Mutating an antibody Fv against an actinomycete site-specific integrase

The starting design was an antibody Fv modelled on a site-specific integrase from Actinomycetes, possibly a single domain of it. All structures, and all gains or losses in binding, were computed rather than measured.

Target sequence: MNDRSLVPVDASLDVSEAVFAQAARAPSTLRGYRSDWREFTTWCDLHGFSALPADDVAISRYISELAVAGAKVGTISRRLSSIKFAHKVRNQADPTQTARVLTVWEGVR

Starting design: VH: EVQLQQSGAELVKPGSSVKISCKTSGDTFTGGESNWVKQSHGKSLEWIGNIDPEEGLARYNQKFKGKATLTVDKSSSTAYIQLNSLTSEDSAVYYCARGGEDDDDDEGGAFAYWGQGTTLTVSS VL: DIVMTQSPASLSASVGDTVTITCRASEFLFEFITWYQQKQGGSPQLLVYADYRRADAVPSRFSGSGSGTQFSLKINRLQPEDFGTYYCQHVSYDDIAFGGGTKLEIK

A model of the two together, with the target as the first chain:
């Protein structure tokens, strides 16, 4: 049986399509979300991580690298919120709520 | 200094529609989104939605989809909210609000500027 | 959707008192909470925002704190002009939510 529904879905591609569908009705705030999400997916591709679902190890490393590079707390906050939102849209567990991620986030603050 | 001037109070009958205006002066209208907030008498604030003045694209609180329609007129620096199929539950003060013009990402979408409010009374 | 639960709903206090108003989020937030003051007959006014910054001309007796799910606004040495209603607010990509308000009345 040749069923395309059994092919693993590229997490980066699927989230982009969902975000674009919602962004077609969205004001500038959701366009900011597209940019933040794309930055994370690009980073995941470069480092060999899945962006959706994301591993909390990947998220922890990502926000740590942003902090070391001098990103503002507000920028890192938005990046975490974009990851949380992307998973919410796909009805996935929120990977940002783990002790690993929250511990690193509190340290960045 | 930025000022938001809203149109005057409205007294209307159930089932009708109303359009409230919010004119921005003192800085550029296109620098940020116009937000609308409902405050029923003696009650809390509810966000209705916002609209991007550059593209005219609106986003709504789910509770207000179908009730409210947001538009802008960029040439007059004016944002509008239209409220349809009015009932007594729509009686409230309606505010427009805008963020600050600072480029700082850390402002978190705070509403630095508020209109004076427009009282809408829906009465039979 | 994120629900902001603000407490207490009302509070009576005297000039000179110190009060604390609490706002709790229904899930862990990464964004900062904004606080507004609304005096009777007036529009809401920005009070505290972002990384606990006070808006222009807001006295240092106002301070915000908290993170994650619990946030507070503290007002030291209450002055007559501080009585009114206080609202917290959360802003995210898909939601803007206000707390229910805290009415601060003179005792």
């Amino acid at each position: 049986m040749n069923d395309r529904s059994l092919v693993p879905v590229d997490a980066s591609l699927d989230v982009s399509e969902a975000v674009f569908a919602q962004a077609a009705r969205a004001p500038s705030t959701l366009r900011g979300y597209r940019s933040d999400w794309r930055e994370f997916t690009t980073w995941c591709d470069l480092h060999g991580f899945s962006a959706l679902p994301a591993d909390d190890v990947a998220i922890s490393r990502y926000i740590s690298e942003l902090a070391v590079a001098g990103a503002k707390v507000g920028t890192i906050s938005r990046r975490l919120s974009s990851i949380k939102f992307a998973h919410k849209v796909r009805n996935q567990a929120d990977p940002t709520q783990t002790a690993r991620v929250l511990t690193v986030w509190e340290g960045v603050r | 200094e930025v000022q938001l001037q809203q149109s005057g109070a409205e007294l209307v009958k159930p089932g009708s529609s109303v359009k409230i205006s919010c004119k921005t002066s003192g800085d550029t209208f296109t620098g940020g989104e116009s937000n609308w907030v409902k405050q029923s008498h003696g009650k809390s604030l509810e966000w209705i939605g916002n609209i991007d003045p550059e593209e005219g694209l609106a986003r709504y609180n789910q509770k207000f989809k179908g009730k409210a329609t947001l538009t802008v007129d960029k040439s007059s620096s004016t944002a509008y909210i239209q409220l349809n199929s009015l009932t007594s539950e729509d009686s409230a003060v309606y505010y427009c609000a805008r963020g600050g013009e600072d480029d700082d990402d850390d402002e978190g979408g705070a509403f630095a500027y508020w209109g004076q409010g427009t009282t809408l009374t829906v009465s039979s | 959707d994120i629900v902001m639960t603000q407490s207490p709903a009302s509070l009576s206090a005297s000039v000179g008192d110190t009060v604390t108003i609490t706002c709790r989020a229904s899930e862990f937030l990464f964004e900062f909470i904004t606080w507004y003051q609304q005096k009777q007959g007036g529009s809401p006014q920005l009070l505290v925002y972002a990384d606990y910054r006070r808006a222009d001309a807001v006295p240092s007796r106002f301070s915000g704190s908290g993170s994650g799910t619990q946030f507070s606004l503290k007002i030291n040495r209450l002055q007559p002009e501080d009585f009114g209603t206080y609202y917290c607010q959360h802003v995210s990509y898909d939601d803007i939510a206000f707390g229910g308000g805290t009415k601060l009345e003179i005792k």

Numbering is sequential along each chain. Binder residues carry VH or VL, and unprefixed residues are the target's.

VH E33 hydrogen-bonded to loop residues S28 and T29, while acids in CDR-H2 and CDR-H3 paired with R31, K72 and R78. VL F28 and VL F30 lay against helical L102 and W105. VL Y93 sat among T29, Y33, S81 and S82, and VL D94 formed a salt bridge with K88.

1. Once VH G32V, VH E33D, VH D105T and VL Y93I were made, the predicted interaction was strengthened. In a shifted pose, VL I93 in CDR-L3 gave up the tyrosine's hydrogen bonds and rested against Y33 and F85, aromatic rings that suit a nonpolar side chain. The shorter VH D33 still bonded to S28, VH T105 lost the R78 salt bridge, and VH V32 made no lasting contact. No single mutation could be credited, and all four entered the running best.

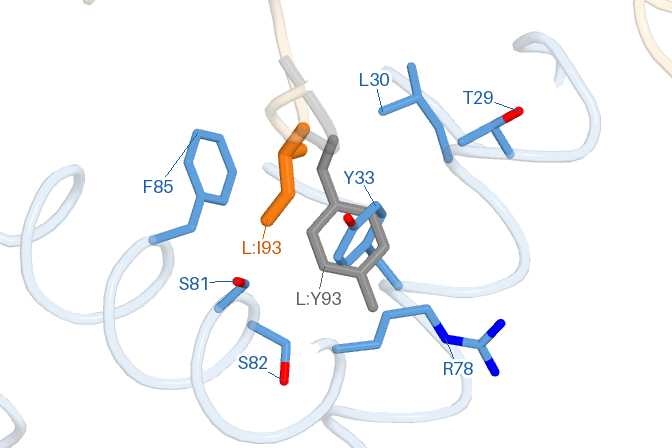
VL Y93I near Y33, S81 and F85, with the old side chain gray, the new one orange and target residues blue. In every panel, a dashed line is a polar contact in that particular model; the discussion ignores those that don't recur across predictions.

2. Through VH D104F and VL D94N, modelled affinity fell. VH D104 in CDR-H3 had no stable contact at this stage, and phenylalanine only grazed S28, G32 and R78. VL N94 stayed against F85, as the aspartate had. Removing two acids near a basic surface, while leaving a ring largely unpacked, may have been the cost.

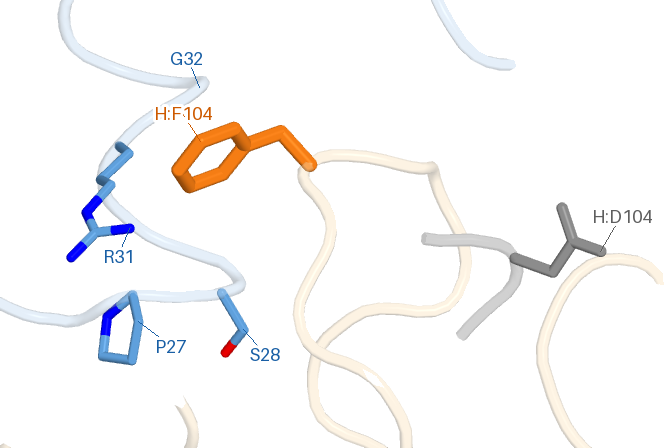
VH D104F near P27, S28, R31 and G32, with the old binder overlaid on the new pose.

3. The binder with VH G100R and VL D95G was a much stronger predicted hit than the running best. Neither position, in CDR-H3 and CDR-L3 respectively, held a contact before or after. Elsewhere, VH D106 settled against K72 and VL S67 bonded to R109. Moving a glycine from one loop to the other may have changed the shapes they could adopt. Both mutations were carried forward.

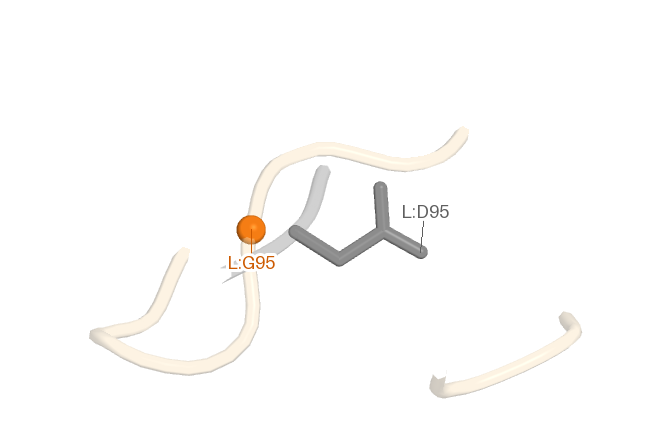
VL D95G, with no target residue close enough to draw.

4. VL E31N with VL D94M seemed to diminish computed affinity. VL E31 in CDR-L1 had hydrogen-bonded to Y33 and S81, whereas the shorter, neutral asparagine reached only S81. Methionine lay against K84 and F85 but gave up the K88 salt bridge. The added packing apparently did not repay the lost polar contacts.

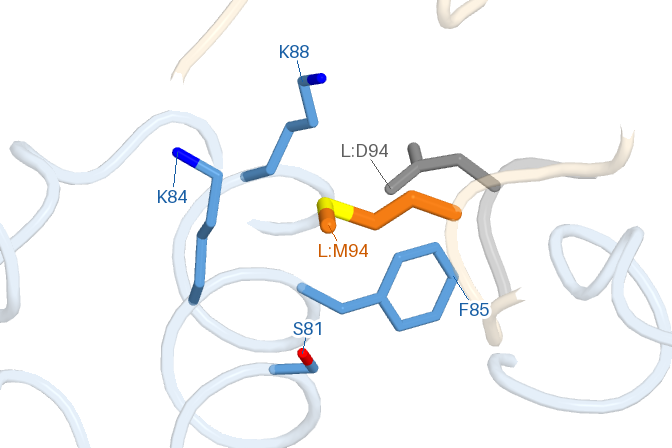
VL D94M beside S81, K84, F85 and K88.

5. Once VH D33F and VL F28H were made, the modelled interaction was severely undermined. VH F33 in CDR-H1 leaned on P27, but its ring could not replace the aspartate's hydrogen bonds to S28. VL H28 put a more polar ring against L102 and W105, with its backbone bonding to Q97. The pose moved, and VL E27 lost its salt bridge to K88.

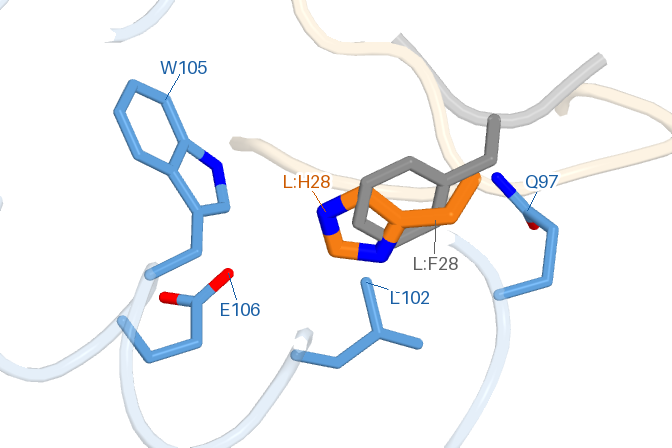
VL F28H beside Q97, L102 and W105.

6. With VH E55Y and VL F28T, predicted affinity fell sharply. VH position 55 went from brushing R31 to brushing R25. VL T28 kept L102 but exchanged packing on Q97 for a backbone hydrogen bond, and VL F32 left V73 as the pose changed. As with histidine, a less hydrophobic side chain may have suited this patch poorly.

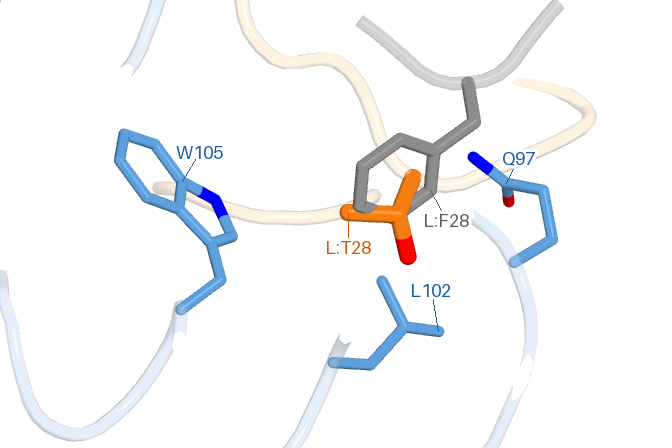
VL F28T beside Q97, L102 and W105.

7. The binder with VL F30R and VL D51Y was a far weaker predicted hit. It could not be placed reliably on the target. VL F30 had nestled among S77, L80, K84, T96, L102 and W105, while VL D51 in CDR-L2 had no regular partner. Putting a charge into that largely hydrophobic site was the likelier cause, though it was not tested alone.

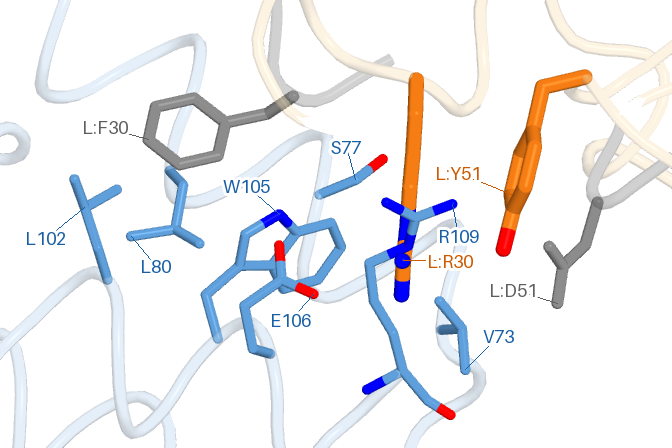
VL F30R and VL D51Y overlaid on the earlier pose, near L80, L102, W105 and R109.

8. VH E55W, VH L57M, VL F32Y and VL D94L together seemed to leave computed affinity roughly intact. VH W55 skimmed R31 as the glutamate had, VH M57 moved from the edge of P27 onto R25, and VL Y32 kept V73. VL L94 traded the K88 salt bridge for packing on K84, and VL F28 gained W105 in the altered pose. New packing may have offset the lost charge pair. The running best was retained.

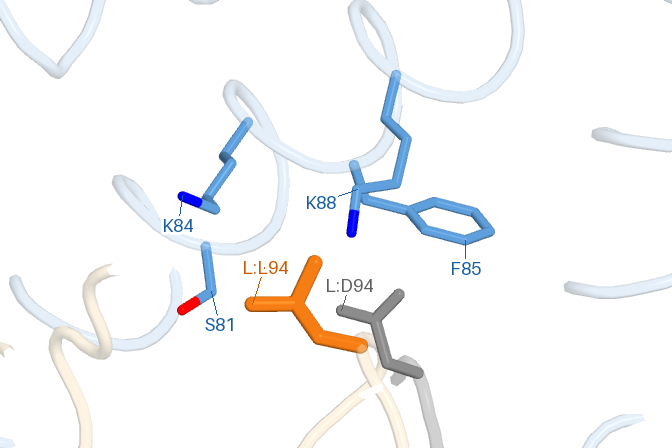
VL D94L beside S81, K84, F85 and K88.

9. Once VH I51V, VH D52N, VL F32L and VL D94Y were made, the predicted interaction was weakened. VH N52 in CDR-H2 remained on P27 but lacked the charge to pair with R31. VL Y94 lay against F85 and K88 without a salt bridge, and the smaller VL L32 lost V73. VH position 51 stayed out of contact. Any of these losses could have contributed.

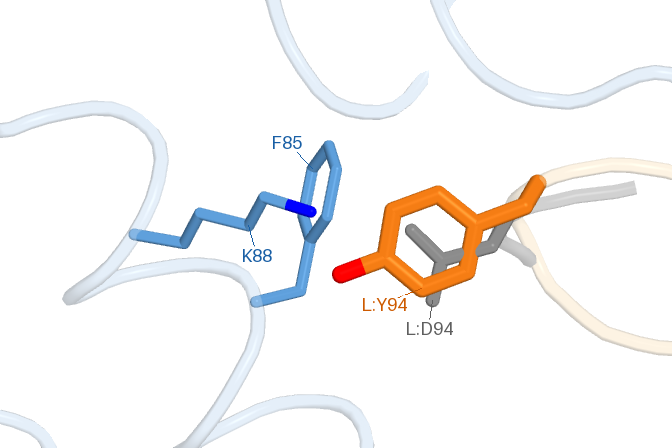
VL D94Y beside F85 and K88.

10. Through VH D33S and VL E31Q, modelled affinity dropped steeply. Serine lost the bonds to S28 and merely brushed P27. Glutamine matched the glutamate in length yet bonded to neither Y33 nor S81, and the pose shifted. Carboxylates are strong acceptors for hydroxyl groups, which may explain why these neutral polar residues were poor substitutes.

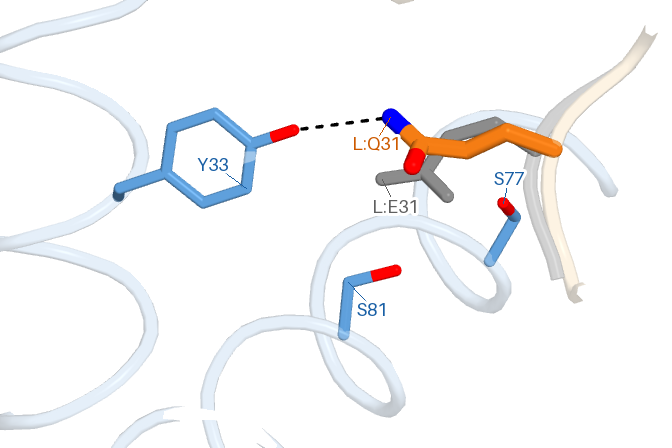
VL E31Q beside Y33, S77 and S81.

11. The binder with VH D52Y, VH D106Q, VL S92T and VL I93L was a much weaker predicted hit. No dependable pose emerged. VH D52 had paired with R31, VH D106 had hydrogen-bonded to T75, and VL I93 had fitted against F20, A23, Y33 and F85, with VL S92 just reaching Y33. Three separate footholds changed at once, so the cause could not be assigned.

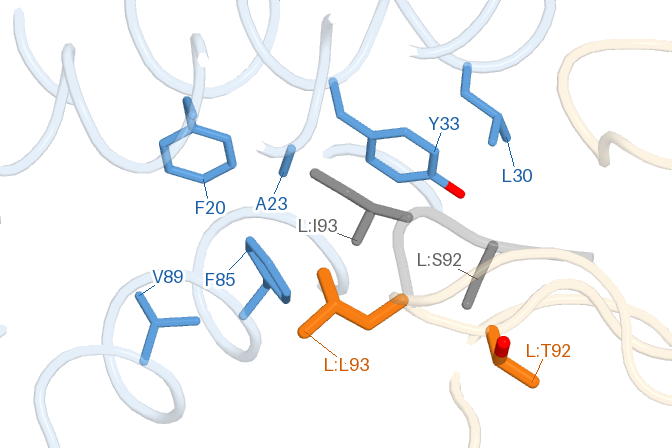
VL I93L and VL S92T overlaid on the earlier pose, near F20, A23, Y33 and F85.

12. VH D52N with VL F32H seemed to diminish computed affinity greatly. VH N52 again lost the R31 salt bridge and now scarcely reached P27, while the polar VL H32 left V73 as the binder moved. Variant 9 had lost the same salt bridge and V73 contact, suggesting that at least one of them mattered.

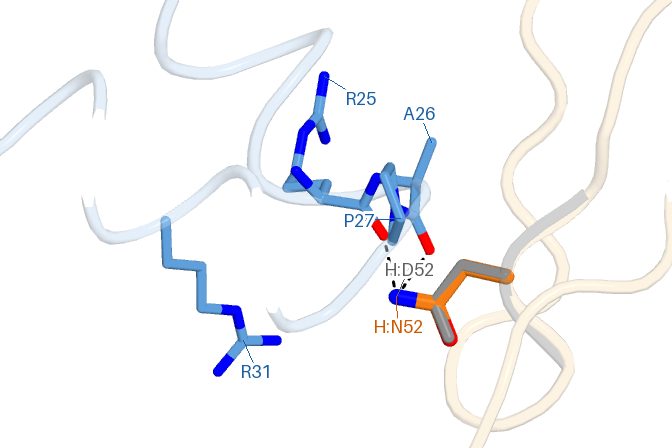
VH D52N near P27 and R31, with the old binder overlaid on the new pose.

13. Once VL R53K and VL V91I were made, the predicted interaction was strengthened. VL position 53 in CDR-L2 remained out of contact, and the slightly larger VL I91 only just met Y33. The pose shifted, however, so that VH D52 and VH E54 packed against R31 and the VH T30 backbone bonded to it. The benefit was probably indirect, through better seating of VH. Both mutations joined the running best.

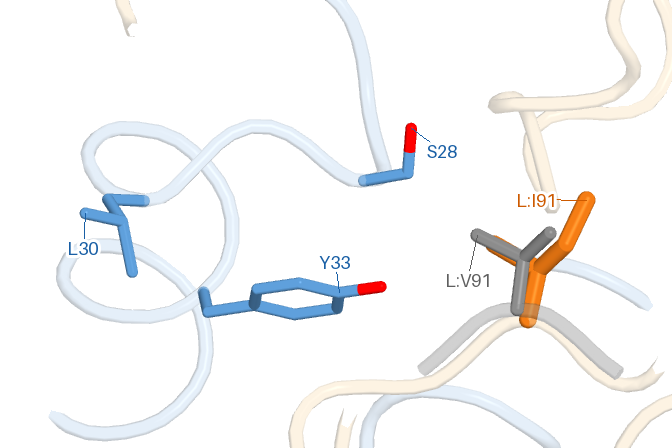
VL V91I near S28, L30 and Y33.

14. With VH D33W, VH R59V, VL I93V and VL D94F, modelled affinity fell markedly. VH W33 moved from T29 onto A26, P27 and L30, and VH V59 left L30 for Q22. VL V93 kept Y33 and F85 and added F20 and S81, while VL F94 lay along K88 without a salt bridge. The repositioned VH lost its recent contacts with R31, which may have outweighed the extra nonpolar packing.

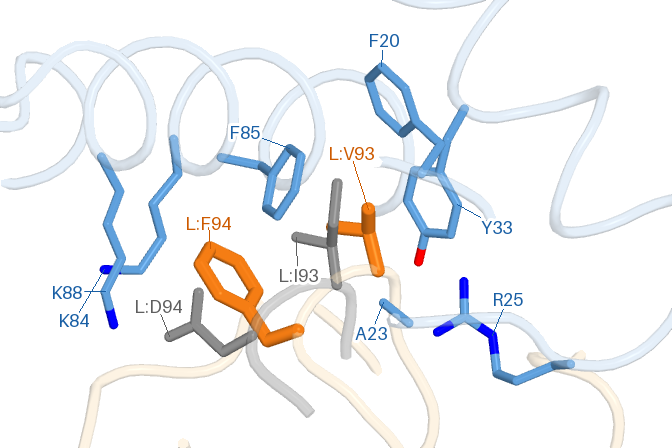
VL I93V and VL D94F near F20, Y33, K84, F85 and K88.

15. The binder with VH R59M and VL D94Y was a weaker predicted hit than the running best. VH R59 in CDR-H2 had rested on L30, whereas methionine met A26 in a changed pose. Tyrosine again replaced the K88 salt bridge with packing. VH T30 and VH D52 also lost contacts with R31, so either chain could have been responsible.

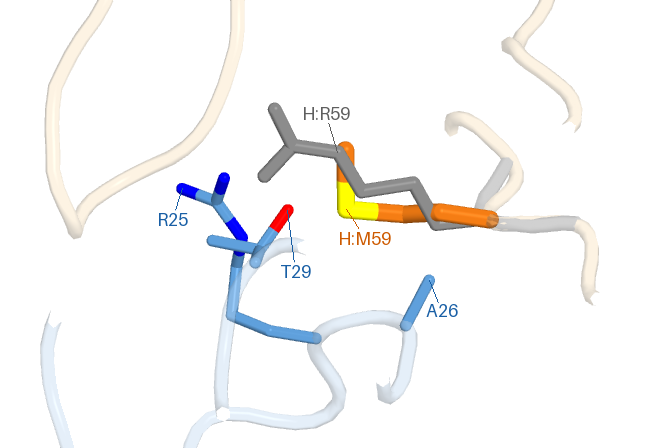
VH R59M near R25, A26 and T29, with the old binder overlaid on the new pose.

16. VH G31V with VH E54R seemed to diminish computed affinity. VH G31 had lain close to A26, T29 and R31, but valine held no contact. VH R54 put a positive charge beside R31, where the glutamate had packed. Repulsion plausibly contributed to the shifted pose and the loss of neighbouring R31 contacts.

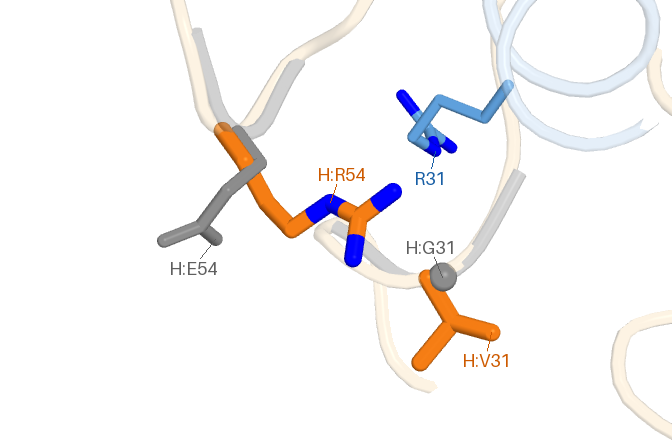
VH E54R and VH G31V near R31, with the old binder overlaid on the new pose.

17. Once VL E31G and VL S92A were made, the predicted interaction was badly undermined. Glycine could bond to S81 only through its backbone, and alanine lost the serine's light touch on Y33. The pose moved, and VH lost contacts at T29 and R31. Together with the asparagine and glutamine variants, this suggested that the VL E31 carboxylate helped position the Fv.

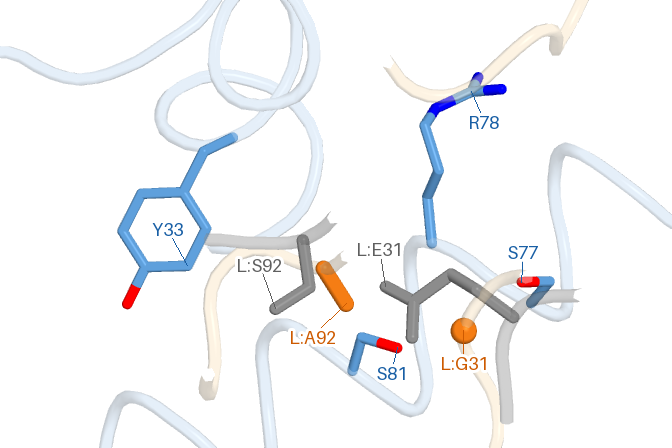
VL E31G and VL S92A near Y33, S77, R78 and S81.

Variant 13 was the best overall and was predicted, in a confident pose, to bind far better than the start. It carried VH G32V, E33D, G100R and D105T, and VL R53K, V91I, Y93I and D95G.

Final design: VH: EVQLQQSGAELVKPGSSVKISCKTSGDTFTGVDSNWVKQSHGKSLEWIGNIDPEEGLARYNQKFKGKATLTVDKSSSTAYIQLNSLTSEDSAVYYCARGREDDDTDEGGAFAYWGQGTTLTVSS VL: DIVMTQSPASLSASVGDTVTITCRASEFLFEFITWYQQKQGGSPQLLVYADYKRADAVPSRFSGSGSGTQFSLKINRLQPEDFGTYYCQHISIDGIAFGGGTKLEIK

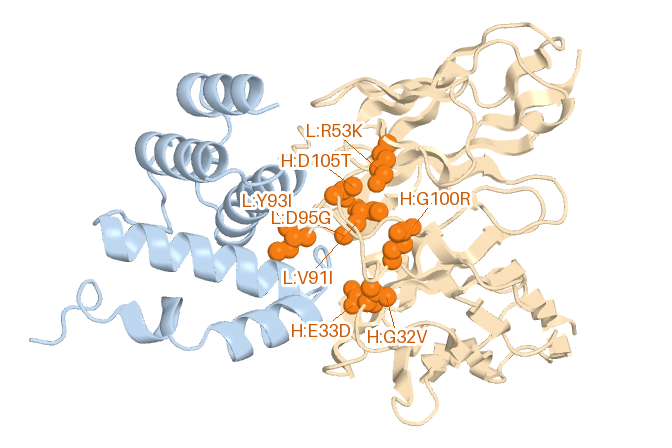
The whole final complex, with the target pale blue, the binder pale orange and side chains that differ from the start as orange spheres.

The predictions favored hydrophobic side chains on the target's nonpolar patches: phenylalanines at VL 28 and VL 30 by L102, an aromatic at VL 32 on V73, and isoleucine at VL 93 against Y33 and F85. Around these they favored acids, namely VH D52 and VH E54 at R31, VH D33 by S28 and T29, VH D106 at T75, and VL E31 at S81. Aspartate at VL 94 paired usefully with K88, although a variant with leucine there held level.

The models disfavored polar or charged replacements for the CDR-L1 phenylalanines, bulky rings at VH 33, loss of the acid at VH 52 or VL 31, and positive charge beside R31. Two of the gains came from positions with little or no target contact, so residues that shape the loops also deserve attention. Every variant combined mutations, which leaves each single-position preference an inference.